The target was AVIToxin-VAR1 from Varanus varius: AVITGACDKDLQCGEGMCCAVSLWIRSIRICTPLGSSGEDCHPLSHKVPFDGQRKHHTCPCLPNLVCGQTSPGKYKCLPEFKNVF

The starting design was a 91-residue helical minibinder: SDDDEAERRMLERIRGMSLKERIRLLLGMARSGEISRRVARRLLIRVLAPLAERHARRHGGEEVRKEWEHMKKIFSVEELAEVGRKALREQ

The site centred on the target's loop from S22 to I28, which presented the hydrophobic run L23, W24 and I25. It extended to the strand around I30 and the N-terminal stretch of T4, G5 and A6. Every effect reported here, like every structure, was computed rather than measured.

At the start, the binder surrounded target W24 with L51, A52 and H55 from helix 3, W68 and M71 from helix 4, and V83 and A87 from helix 5. Binder E67 hydrogen-bonded to target S22 and the backbone of L23 and W24. Further out, binder E79 engaged the target's N-terminal stretch, E90 reached target S27, and K66 formed a salt bridge with target E39. Each mutant was made from, and compared with, the best binder so far, the incumbent.

A52F+K73R ranked slightly higher and became the incumbent. F52 lay against target W24 as the alanine had, while position 73 on helix 4 made no lasting target contact with either side chain. Binder E90 gained hydrogen bonds to the backbone of target R26 and S27, although L51 lost its packing on target W24, and I74 on target G5. A phenyl ring offers an indole more surface than a methyl does, a plausible source of the gain, but the substitutions were not tested separately.

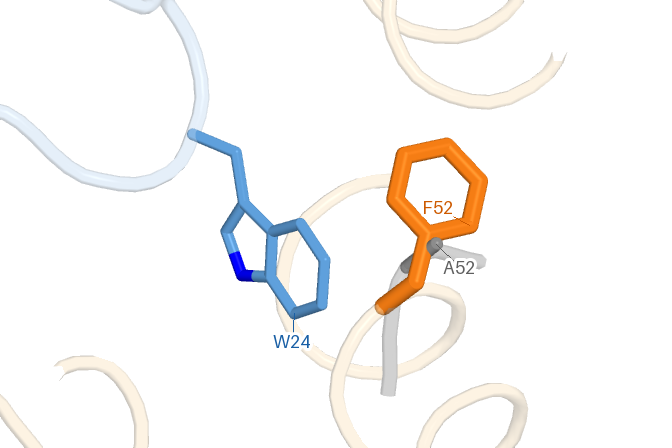
A52F beside target W24, with the old side chain in gray, the new one in orange and the target in blue. Dashes in these pictures mark polar contacts in a single prediction; a bond that most other predictions lack is treated as absent in the text.

F52Y+A87E ranked lower and was dropped. Y52 still rested on target W24. E87 kept the alanine's contact with that tryptophan, added a hydrogen bond to it and reached target I25. Meanwhile, binder H55 and V64 lost contacts with target L23, and E90 lost its bond to target R26. Both substitutions put polar groups into a largely hydrophobic pocket, where one new hydrogen bond may not have repaid the cost of shedding water.

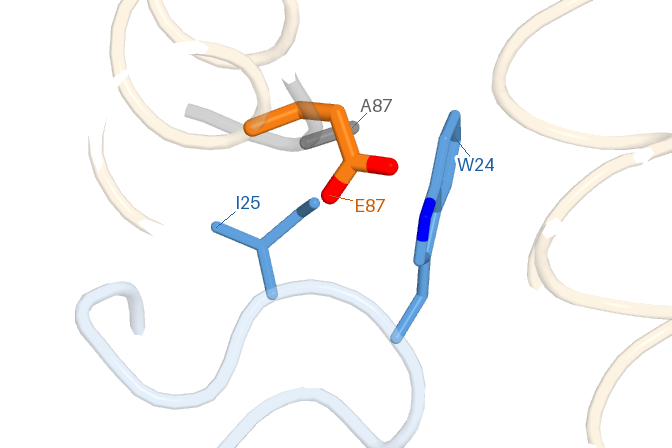
A87E with target W24 and I25.

E79M+E90S left the ranking about where it was, so the incumbent stayed. On helix 5, M79 exchanged a hydrogen bond to the backbone of target A6 for packing on G5 and A6, and the short S90 gave up the bonds to target R26 and S27. Binder H70 picked up target M17 and P33, and S76 made a backbone bond to target T4. Either these glutamates contributed little, or the new contacts made up for them.

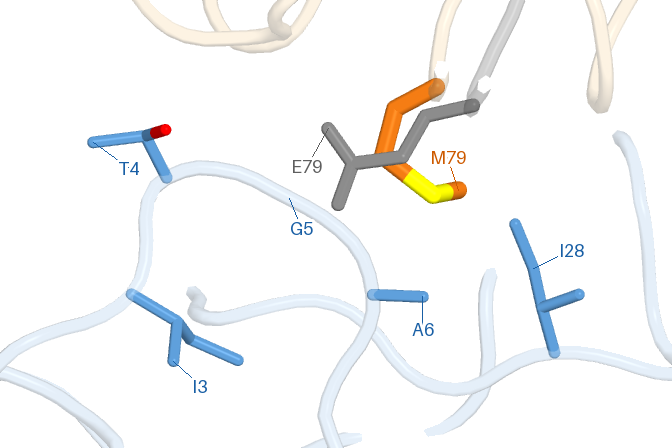
E79M with target I3, T4, G5, A6 and I28.

E67L+E90Q ranked far lower and was discarded. The binder could no longer be placed reliably, so its new contacts could not be interpreted. E67 had packed on target S22, L23 and I30 while hydrogen-bonding to the serine and the backbone of L23 and W24. A carboxylate can gather a hydroxyl and backbone amides in a way leucine cannot. Since the previous mutant had tolerated losing E90, position 67 was the likelier cause.

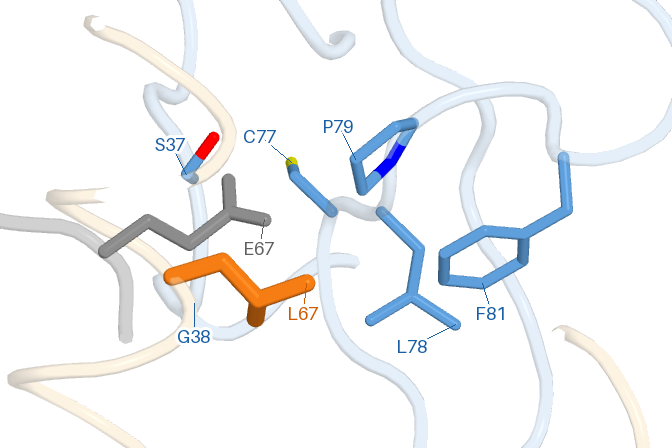
E67L with target S37, G38, C77, L78, P79 and F81, the old binder superimposed on the new pose.

L51F+A87F came out roughly level with the incumbent and was not kept. Position 51 only grazed target W24 as either leucine or phenylalanine, while F87 extended the alanine's contact with W24 to target I25. Binder K86 let go of that isoleucine, and H70 gained a hydrogen bond to the backbone of target T4. The pocket seemed to accept extra hydrophobic bulk here without profiting from it.

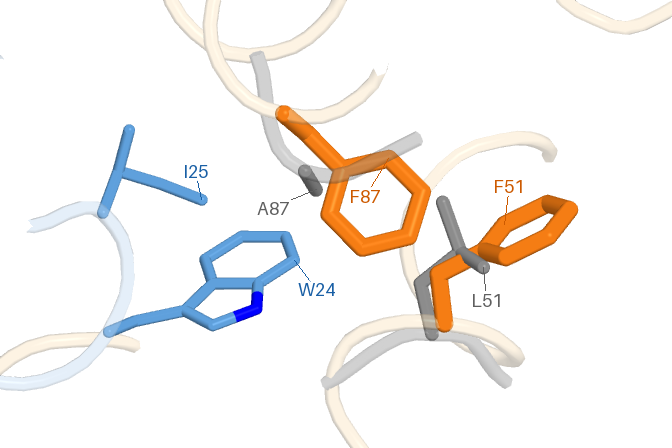
A87F and L51F with target W24 and I25.

F52Y+K86F+E90L ranked far lower, leaving the incumbent in place. Y52 stayed on target W24, and F86 kept the lysine's contacts with target I25 and I28 while adding S27. L90 leaned on target I25 in place of the glutamate's bonds to R26 and S27. As in the earlier mutant containing F52Y, binder H55 lost its bond to the backbone of target L23. That cast suspicion on the tyrosine hydroxyl, although replacing two charged residues on helix 5 with hydrophobic ones could also have hurt.

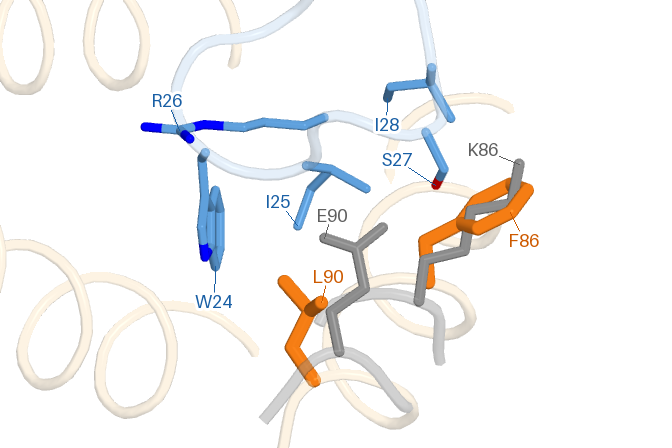
K86F and E90L with target W24, I25, R26, S27 and I28.

D2P+L43A+V83A ranked higher and was carried forward. Positions 2 and 43, in helices 1 and 3, had no persistent target contact before or after. V83 had pressed on target W24 and I25, whereas A83 merely brushed I25 and I28. Other binder residues gained packing: F75 on target I28, A87 on target I25 and E90 on target R26, though K86 lost target I25. A smaller residue at 83 may have let the target loop settle more comfortably, but indirect effects of the other substitutions remained possible.

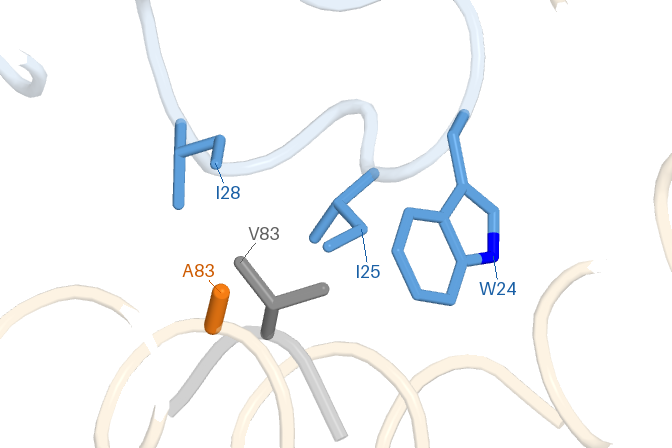
V83A with target W24, I25 and I28.

K20R+L25F ranked higher and took over as the incumbent. Both positions lay in binder helix 2, and neither the old nor the new side chains held a contact with the target. The only change noted at the interface was that binder E90 stopped packing on target R26. The contacts did not explain this gain.

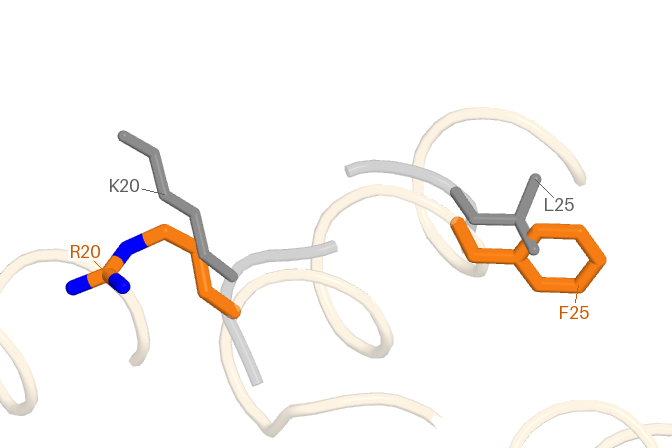
K20R and L25F, with no target residue near enough to be drawn.

V64I+F75M made little difference to the ranking and was set aside. I64 on helix 4 covered target L23 and W24 just as valine had. In the loop after that helix, F75 had spanned target G5, A6, I28 and I30, but M75 kept only G5, while binder I74 gained target C31. The ring's wider reach was apparently dispensable in this pairing, with both positions still hydrophobic.

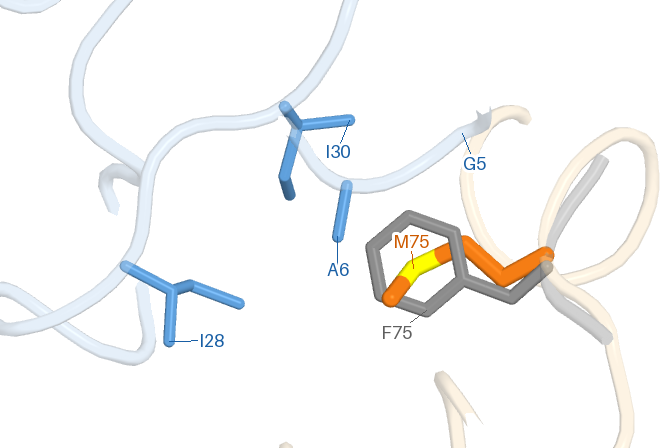
F75M with target G5, A6, I28 and I30.

P2D+A83V, which restored two starting residues, ranked far lower and was rejected. Position 2 again made no stable target contact. V83 regained its packing on target W24 and I25, but binder L51 and V64 lost theirs on W24. The salt bridge from binder K66 to target E39 also broke, and binder E63 came near the like-charged target D40. This strengthened the inference that a branched side chain at 83 shifted the target loop at the expense of contacts elsewhere.

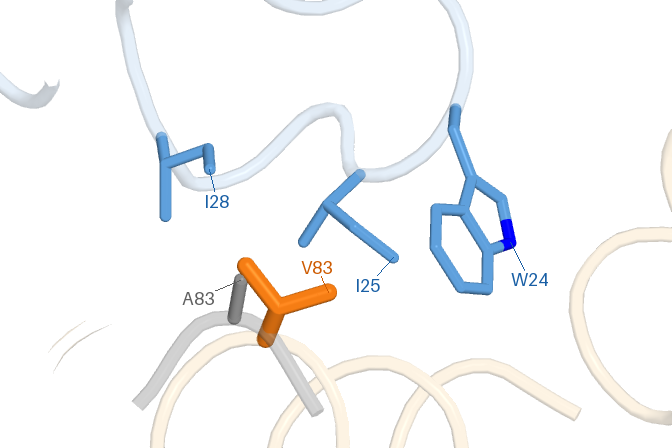
A83V with target W24, I25 and I28.

With L51E+H55V+E67Q, the design ranked far lower, and the incumbent stood. No trustworthy binding arrangement emerged. L51 and H55 had both lined the pocket for target W24, and E67 had held the target loop from S22 to W24. Glutamine keeps glutamate's shape but loses its charge and swaps an acceptor for a donor. The result fitted a need for the carboxylate, though the two helix 3 substitutions could equally have contributed.

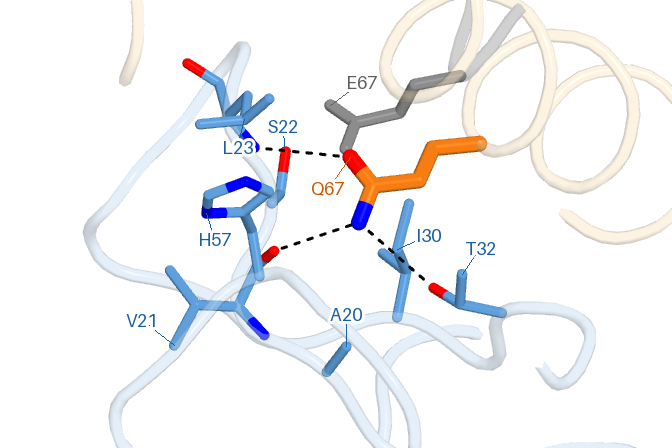
E67Q with target A20, V21, S22, L23, I30, T32 and H57.

L51E+F52R+F75L ranked much lower and went no further. E51 only skimmed target W24, where leucine had packed, and R52 took the phenylalanine's place against it. L75 retained just target G5 from the ring's contacts. Binder V64 came off target L23 and W24, and the salt bridge to target E39 disappeared. Because methionine at 75 had lost the same contacts without evident cost, the two charges beside the indole looked the more probable cause.

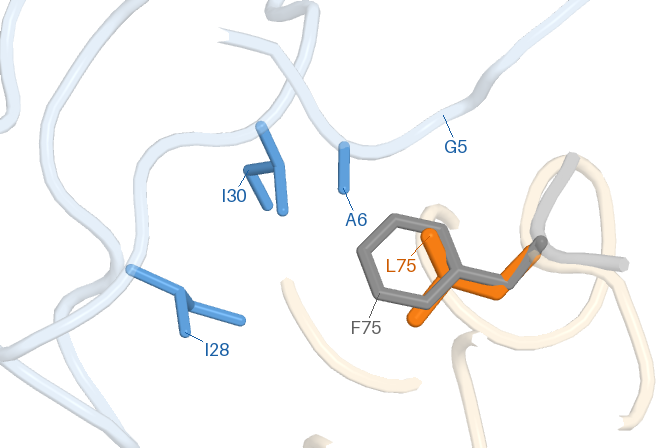
F75L with target G5, A6, I28 and I30.

L51E+I74V ranked far below the incumbent and was not adopted. E51 again made only glancing contact with target W24, and the shorter V74 on helix 4 all but lost target G5. Binder V64 left target W24, H70 left target P33, and target E39 lost its partner K66 and lay near binder E63 instead. All the mutants carrying L51E fared badly, suggesting that a charge suited this pocket wall poorly, though it was never tried alone.

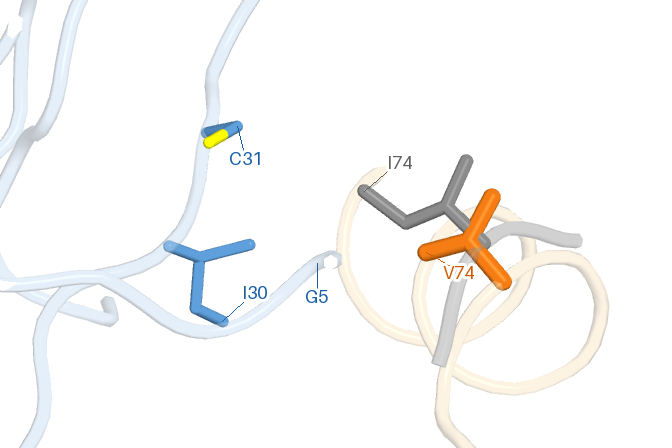
I74V with target G5, I30 and C31.

H55S+V64S+E90W ranked far lower and was abandoned. The mutant had no dependable placement on the target. H55 had packed on target W24, V64 on target L23 and W24, and E90 had bonded to target R26 and S27. Two small polar serines probably stripped cover from the hydrophobic loop, but their effect could not be separated from that of the bulky tryptophan.

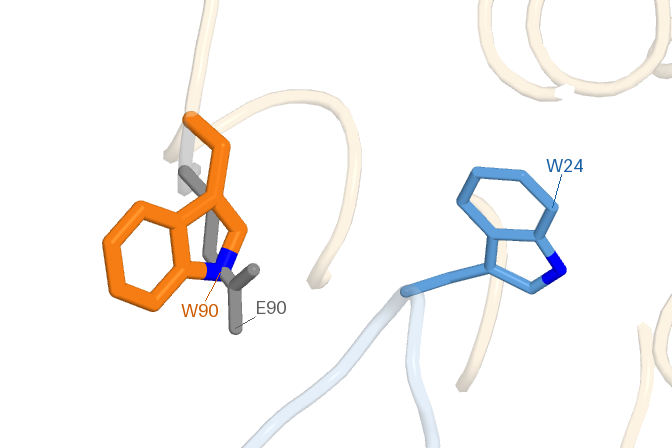
E90W with target W24, the old binder superimposed on the new pose.

The best design overall carried D2P+K20R+L25F+L43A+A52F+K73R+V83A and ranked far higher than the start, with a confidently predicted interface. Its sequence was: SPDDEAERRMLERIRGMSLRERIRFLLGMARSGEISRRVARRALIRVLAPLFERHARRHGGEEVRKEWEHMKRIFSVEELAEAGRKALREQ

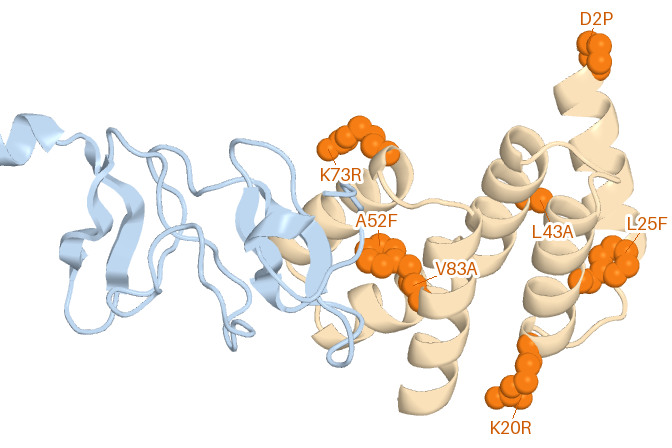
The final complex, with the target in pale blue, the binder in pale orange and side chains that differ from the start as orange spheres.

The predictions favored a binder that enclosed target W24 in a largely nonpolar pocket, built here from L51, F52, H55, V64, W68, M71 and A87, with a small residue at 83 apparently leaving room for the loop. They also favored keeping glutamate at binder position 67 to hydrogen-bond to target S22 and the adjoining backbone. Around that core, the best design kept hydrophobic I74 and F75 against target G5, and K66 opposite target E39. Binder E79 and E90 were replaceable in one combination, and larger hydrophobic residues at 51, 64 and 87 were tolerated without gain. Although every substitution was tested in company, the predictions argued against charges or added hydroxyls around the target tryptophan, valine at binder position 83, and loss of the carboxylate at 67.